Side-chain replacements in a minibinder against a YdhG-like protein

A loop tryptophan is the landmark of this site on the YdhG-like domain-containing protein from Gammaproteobacteria. Two helices of an 81-residue minibinder meet at its ring and extend over the neighbouring strands and loops. All structures and effects on binding described here are computed, and none is measured.

Target sequence: MTSKKFNSVEDYLSSLDSKQGNTLRDVIDVILKNFPDLDCKLSWNVPQICRGSDYVFGVSALKNHLALAPWSAKVVEDFKARLESEGYIVKKNLFQIPNDWKIDEKLLTDLVTARIAELD

Starting binder sequence: SELEKKYEKEMEELFEKMMELMLKRAKKTGESEESVKLIMMVAMQQMRPIMVKTGSIKAALEYLIKNADSENLIEVAKELQ

This is the structural model for those sequences.
């Protein structure tokens, strides 16, 4: 499964374990609902939420976690203290969530807002 | 734009090549595939802005050589230079 090239976001999500797929679908859906001028496409074999040619937010599945990437090391650094205080593992450009993450709509909205502010 | 489409194609090709080389090195060094995937997602996020701004894959690879934490990624970037 990990070596397959996917043809679409839905193809990718459907290939995942149901918990992972449902969680990433919910993340994408929440972001697109709150930011209707964004679109989701497949890039580098994983879902990427974009505003035209500008990358805003990427998601991907790992073996035991999911990765959320706000497409900005600065945004991740600015949110690092908040993310760590809430128990997330934070990397330079992304952070990890559990496969059955309870969607934190405010966190997602805040991250995307911060990234969009960099693009404006 | 056509220029942005060109860079997207180059980035996809670069991603595929780097992923292949990273997985080969990871087998030798004992680095997990999950670690490789995380490293590569970070690398692409760092490289894309440089490529768009400069038009240069070489500049993006030089950035990785100087700044990456992964020895496997550094060696792959040197190999592709």
């Amino acid at each position: 499964m990990t070596s397959k090239k996917f043809n679409s976001v839905e193809d990718y999500l459907s290939s995942l374990d149901s918990k992972q797929g449902n969680t990433l679908r919910d993340v994408i859906d929440v972001i697109l609902k709150n930011f209707p001028d964004l679109d989701c496409k497949l890039s580098w074999n994983v879902p990427q939420i974009c505003r035209g040619s500008d990358y805003v937010f990427g998601v991907s599945a790992l073996k035991n976690h999911l990765a959320l990437a706000p497409w900005s090391a600065k945004v991740v650094e600015d949110f690092k203290a908040r993310l760590e205080s809430e128990g997330y593992i934070v990397k330079k450009n992304l952070f990890q969530i559990p496969n059955d993450w309870k969607i934190d709509e405010k966190l997602l909205t805040d991250l995307v807002t911060a990234r969009i502010a960099e693009l404006d | 734009s056509e220029l942005e489409k060109k860079y997207e194609k180059e980035m996809e090709e670069l991603f595929e090549k780097m992923m292949e080389l990273m997985l080969k090195r990871a087998k030798k060094t004992g680095e997990s595939e999950e670690s490789v995937k995380l490293i590569m997602m970070v690398a692409m996020q760092q490289m894309r802005p440089i490529m768009v701004k400069t038009g240069s894959i070489k500049a993006a690879l030089e950035y990785l050589i100087k700044n990456a934490d992964s020895e496997n990624l550094i060696e792959v970037a040197k190999e592709l230079q």

The tryptophan is target W44. Binder helix 1 runs past target S53, Y55, W44 and K5, while helix 2 reaches from target L62 past N93 to W71. Each variant is made from, and compared with, the template, meaning the best design up to that point.

(1) E34D shortens a helix 2 glutamate that rests on target L62 and hydrogen-bonds to the K63 backbone. Against the target, the replacement makes for a better predicted binder, and it enters the template. D34 lies against target L62 and K63 and bonds to the backbones of both K63 and N64. The shorter side chain probably places its carboxylate where this loop can offer it more hydrogen bonds.

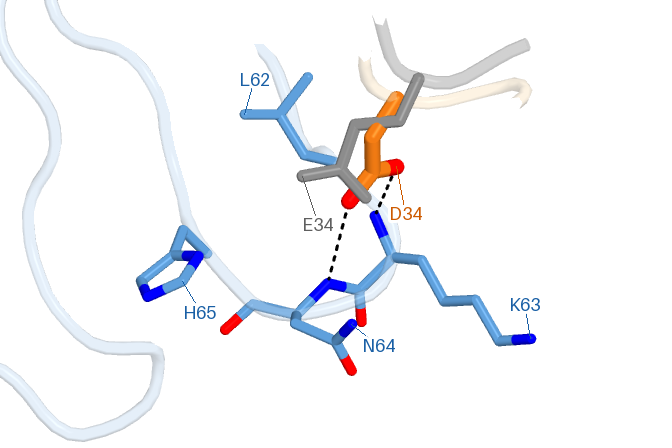
E34D beside target L62, K63, N64 and H65, with the old side chain gray, the new one orange and target residues blue. Each close-up shows one of several predicted models, with close polar atoms joined by dashes; the discussion ignores those that don't recur across predictions.

(2) K27Y+M41S+Q45T alters both helices. K27 in helix 1 has no stable partner, whereas in helix 2, M41 covers target S60, A67 and L94, and Q45 meets target W71 and bonds to N93. Introduced into the template, the set produces a large loss in predicted binding and is dropped. No reliable complex emerges. Shrinking two interface side chains may leave a gap, but no single replacement can be blamed.

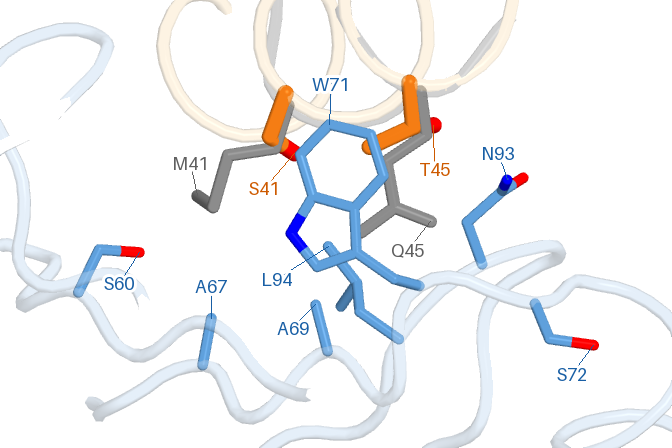
M41S+Q45T, laid onto the template's pose, near target S60, A67, W71, N93 and L94.

(3) E12K reverses the charge of a helix 1 residue that touches target S43 and W44 and hydrogen-bonds to S43. The computed verdict is an impaired binder, so E12 stays. K12 only grazes target W44, and binder M41 and M44 lose some packing. A positive charge may be unwelcome on a helix face that passes target K5.

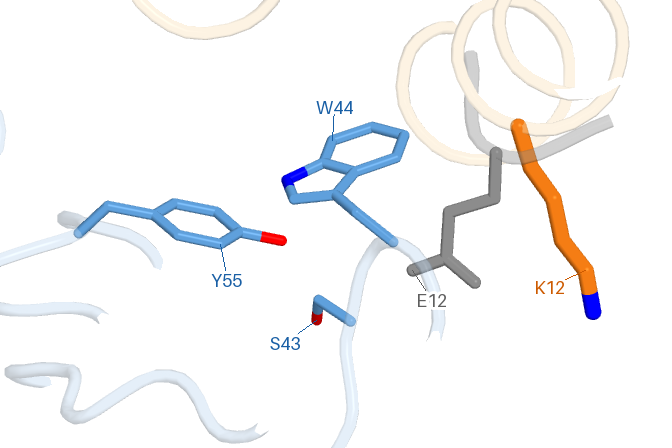
E12K with target S43, W44 and Y55.

(4) E16K puts lysine one turn further along helix 1, where glutamate forms a salt bridge with target K5. As modelled, it appears to impair binding severely, and it is not kept. The binder can no longer be placed on the target with confidence. The likely cause is that an attractive charge pair becomes a repulsive one.

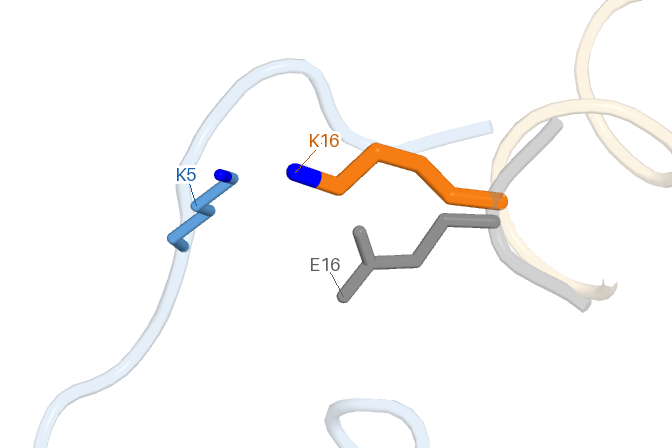
E16K with target K5.

(5) D34S removes the helix 2 carboxylate that bonds to the backbone of target K63 and N64. It makes for a much worse predicted binder, and D34 remains. S34 touches only target L62, and binder K37 loses its own contact with that leucine. Losing both backbone hydrogen bonds probably loosens this end of the helix.

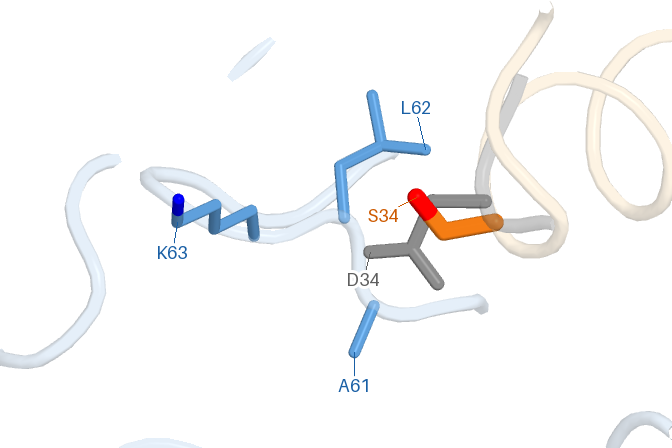
D34S near target A61, L62 and K63, with the old binder laid onto the new pose.

(6) M44F places an aromatic ring in helix 2, where methionine lies against target W44 and W71. In the template, it produces a loss in predicted binding and is set aside. F44 keeps both partners and adds target Y55, but binder R48 loses its contact with target W44. Flexible methionine may fit among these rings with less disturbance than a rigid phenyl group.

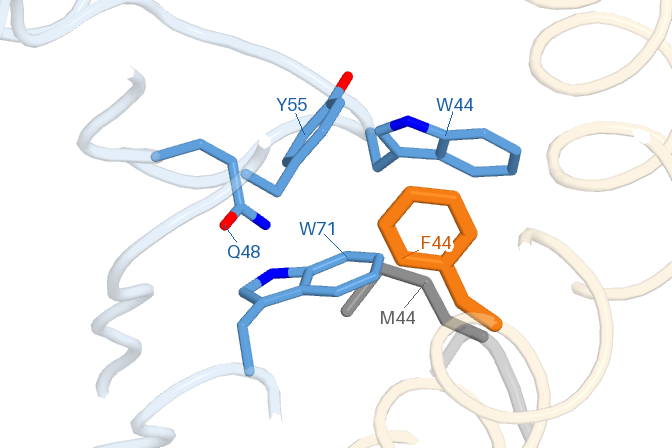
Binder M44F among target W44, Y55 and W71.

(7) F15H+E16D changes adjacent helix 1 residues, of which F15 leans on target W44 and E16 pairs with target K5. The predicted verdict is a greatly improved binder, and both replacements join the template. H15 still meets the tryptophan and D16 keeps the salt bridge, while a few contacts elsewhere disappear. These contacts do not explain so large a gain, and this variant alone cannot apportion it.

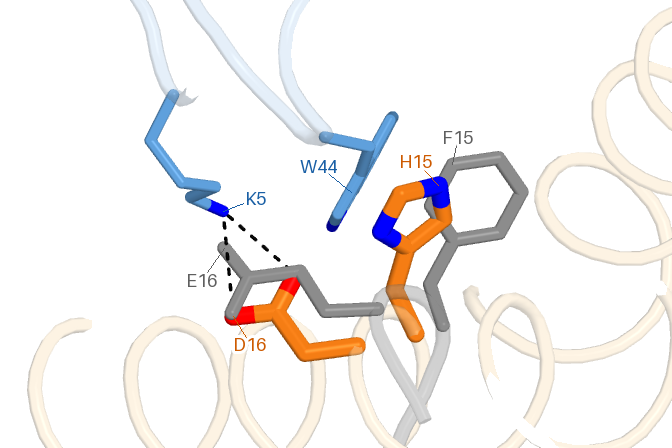
F15H+E16D with target K5 and W44.

(8) V42S+Q46E alters helix 2, where V42 rests on target N93 and Q46 only brushes target K92. In the model, the pair appears to enhance binding, and it is carried forward. S42 and E46 both hydrogen-bond to target N93, which gives up its bond to binder Q45, and E46 forms a salt bridge with target K92. Together they plausibly match this polar, positively charged loop better.

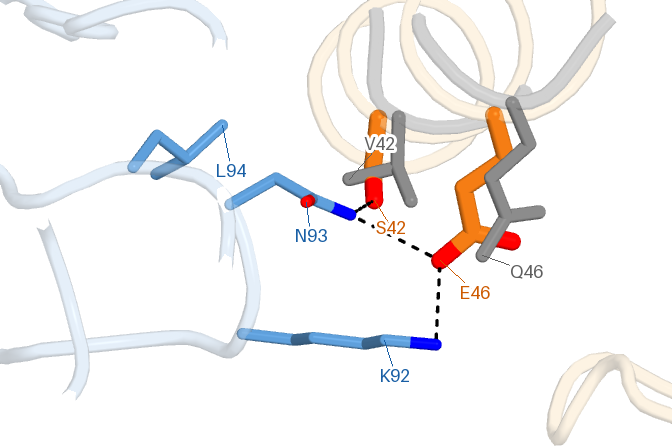
V42S+Q46E facing target K92, N93 and L94.

(9) R48W+M51F adds two rings to helix 2. R48 lies against target W44, Y55 and W71 and bonds to the S53 backbone, while M51 has no lasting target contact. The pair makes for an essentially unchanged binder in the prediction, so the template stands. W48 keeps the three aromatic partners without the hydrogen bond, and F51 remains unengaged. Ring packing may roughly repay the lost bond.

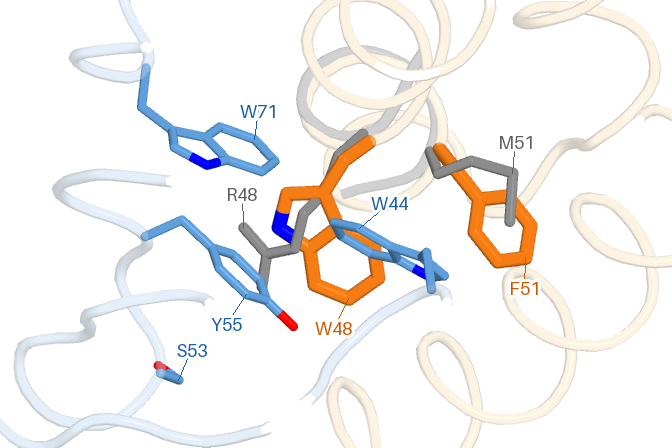
R48W+M51F with target W44, S53, Y55 and W71.

(10) E4I+L38E+R48W spans the interface. E4 in helix 1 hydrogen-bonds to target S53, L38 in helix 2 touches target L62 and L94, and R48 meets the target's aromatic cluster and S53 backbone. Introduced together, the replacements produce a gain in predicted binding, and all three enter the template. I4 rests on target S53 and W48 on the aromatic rings. E38 retains both leucine contacts and adds hydrogen bonds to target H65 and Q96. Those bonds are an attractive explanation, since R48W brings no gain in variant 9, but L38E is not separated from E4I.

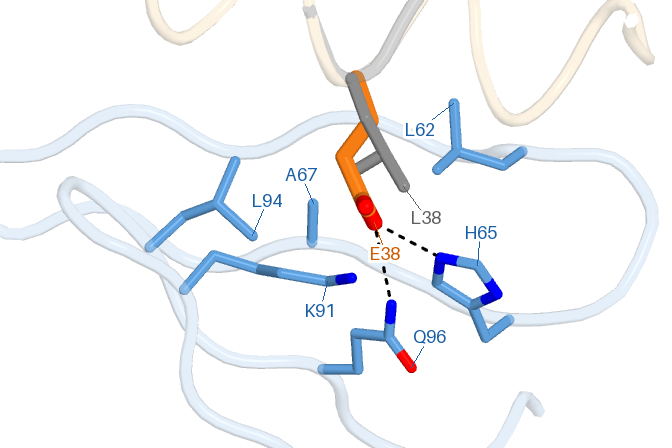
L38E among target L62, H65, L94 and Q96.

(11) M11I+E20R+S42H replaces M11, which touches target W44, and E20, which skims target T2, both in helix 1, along with S42, a helix 2 hydrogen-bond partner of target N93. The modelled verdict is an impaired binder, and none is kept. I11 still meets the tryptophan, R20 finds no regular partner, and H42 lies against target K92 and N93 without the bond. Binder M41 shifts its contacts and D34 loses its bond to the target N64 backbone, so the bulkier histidine may displace helix 2, although its effect is not isolated.

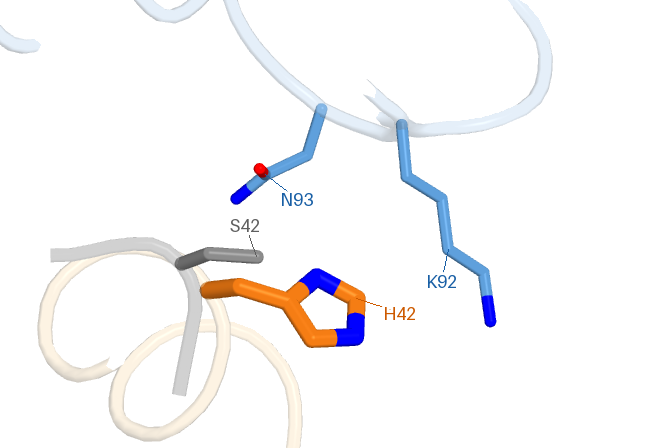
S42H with target K92 and N93.

(12) D16E restores the longer acid at the helix 1 position that pairs with target K5. As modelled, it appears to leave binding about the same, and D16 is retained. E16 keeps the salt bridge, although binder E12 loses its own bridge to that lysine. Charge seems to matter more than length here, which points to F15H as the likelier source of the gain in variant 7, with the caveat that the template has since changed.

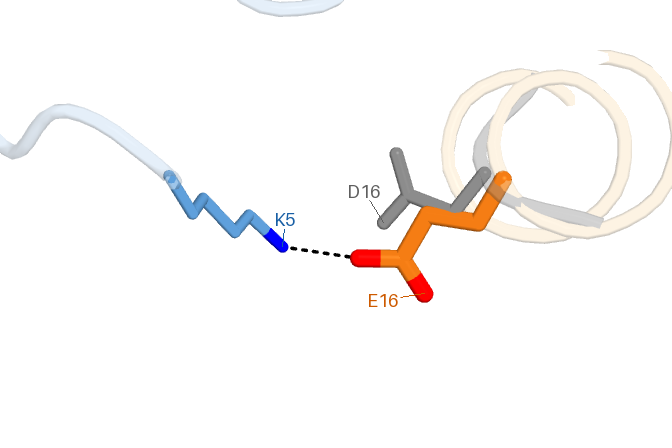
D16E with target K5.

(13) D34L+E38S removes two helix 2 acids, D34 bonded to target K63 and N64, and E38 bonded to target H65 and Q96. Against the target, the pair makes for a far worse predicted binder and is discarded. L34 and S38 each touch only target L62. Contact with that leucine apparently cannot substitute for the lost hydrogen bonds.

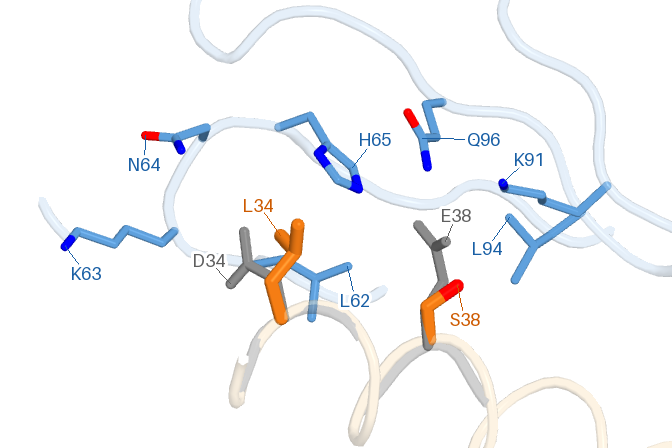
D34L+E38S near target L62, K63, N64, H65 and Q96.

(14) D34S+E38R replaces the same two acids, with their bonds to target K63, N64, H65 and Q96. It produces almost no net change in predicted binding, and the template is kept. S34 bonds to the target K63 backbone, which it fails to do in variant 5, and R38 stretches along target L62, K91 and L94 despite the like charge of K91. The retained bond and the long arginine's packing may compensate, suggesting that the cost of serine depends on its surroundings.

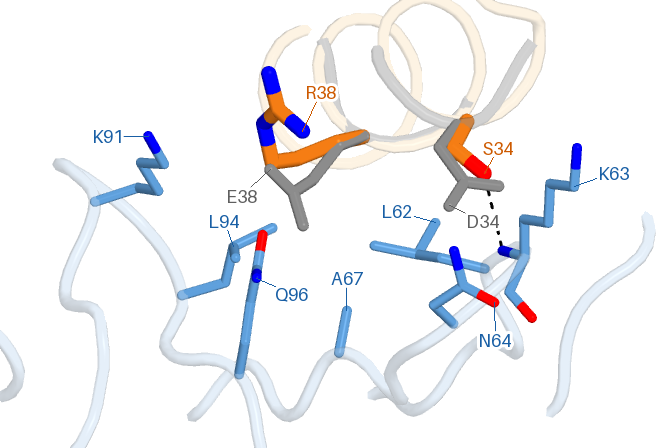
D34S+E38R near target L62, K63, K91 and L94.

(15) E8D+E20W alters helix 1, where E8 forms a salt bridge with target K41 and a hydrogen bond with target Y55, and E20 scarcely reaches target T2. The computed verdict is a roughly equivalent binder, and neither replacement is adopted. D8 preserves both interactions, W20 settles against target T2, and binder M11 loses contact with target W44. Either acid seems to serve at position 8, and extra contact with the target's N-terminus appears to add little.

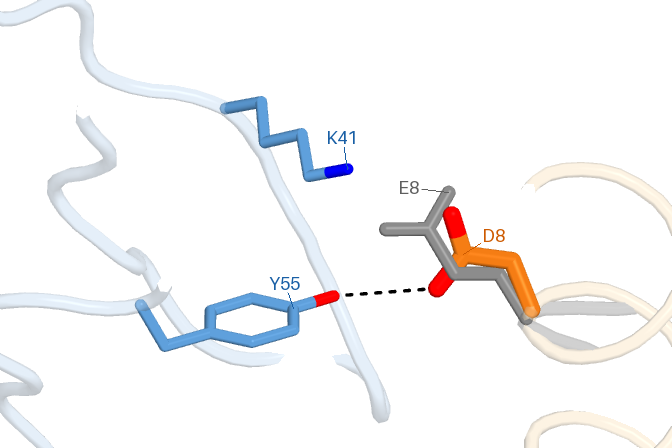
E8D with target K41 and Y55.

(16) M41I+Q45H+E46Q changes the middle of helix 2. M41 lies across target strand residues G58, V59 and S60, Q45 touches target W71, and E46 pairs with target K92 and bonds to N93. In the model, the set appears to leave binding largely unaffected, and it is not carried forward. I41 meets target L94 instead of the strand, and Q46 merely touches target K92. H45 contacts target A69, W71 and N93 and bonds to the P70 backbone, while binder E38 gains a salt bridge with target K91. Gains and losses plausibly cancel.

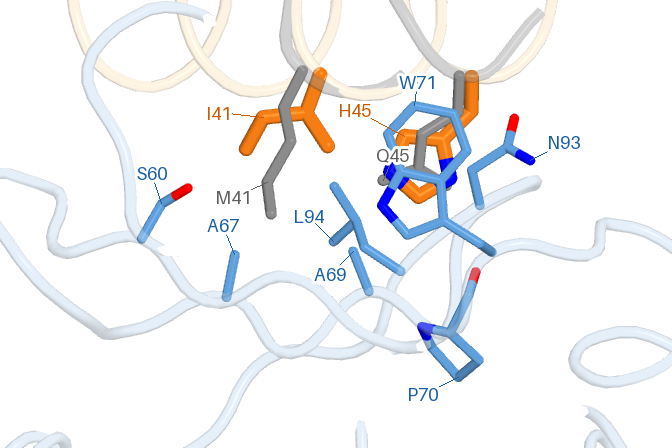
M41I+Q45H with target S60, A69, P70, W71, N93 and L94.

(17) D34H+E38H puts histidines in place of the helix 2 acids that bond to target K63, N64, H65 and Q96. The pair makes for a much worse predicted binder, and the template stands. H34 touches target L62 and K63, and H38 touches target L62, K91 and L94, but neither forms a hydrogen bond. As in variant 13, packing without those bonds seems insufficient at this loop.

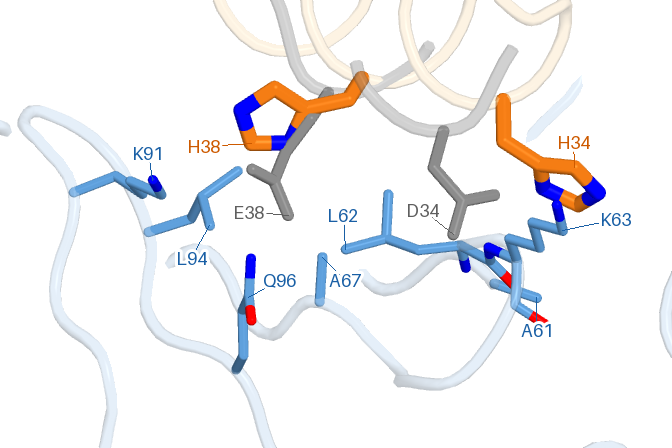
D34H+E38H near target L62, K63, K91, L94 and Q96.

The best design overall is variant 10, which carries E4I+F15H+E16D+E34D+L38E+V42S+Q46E+R48W. It is predicted to bind far better than the starting design, and its interface is modelled with confidence.

Final binder sequence: SELIKKYEKEMEELHDKMMELMLKRAKKTGESEDSVKEIMMSAMQEMWPIMVKTGSIKAALEYLIKNADSENLIEVAKELQ

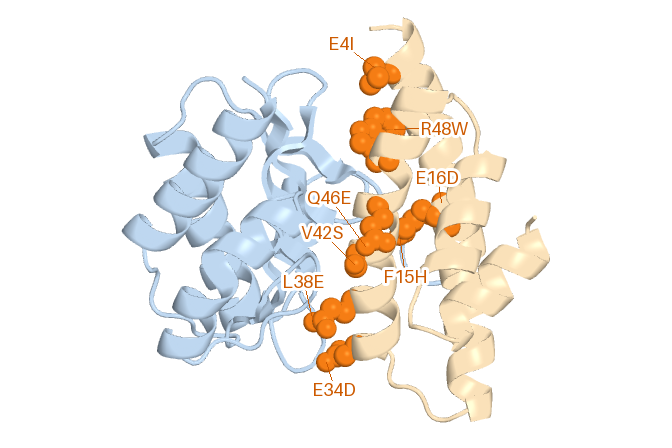
The whole final complex, with the target pale blue, the binder pale orange and side chains that differ from the start shown as orange spheres.

The predictions favor a binder with polar anchors on either side of the target's aromatic cluster. On helix 2, they prefer aspartate at position 34, bonded to the backbone of target K63 and N64. Every modelled complex in which that position loses its K63 bond fares far worse. Position 38 suits a long side chain that covers target L62 and L94, with glutamate also reaching H65 and Q96. A small hydrogen-bonding residue at 42 and an acid at 46 are favored as a pair opposite target K92 and N93. On helix 1, position 16 calls for an acid of either length facing target K5, glutamate is preferred to lysine at 12, and either acid at 8 pairs with target K41.

Around target W44, the predictions favor methionine over phenylalanine at binder position 44 and accept arginine or tryptophan at 48. They probably also favor histidine at 15, which in the final complex both touches that tryptophan and bonds to its backbone. They argue against lysine at binder positions 12 or 16, against trading the hydrogen bonds of 34 and 38 for packing alone, and, less certainly, against a bulky residue at 42 or shrinking 41 and 45 together.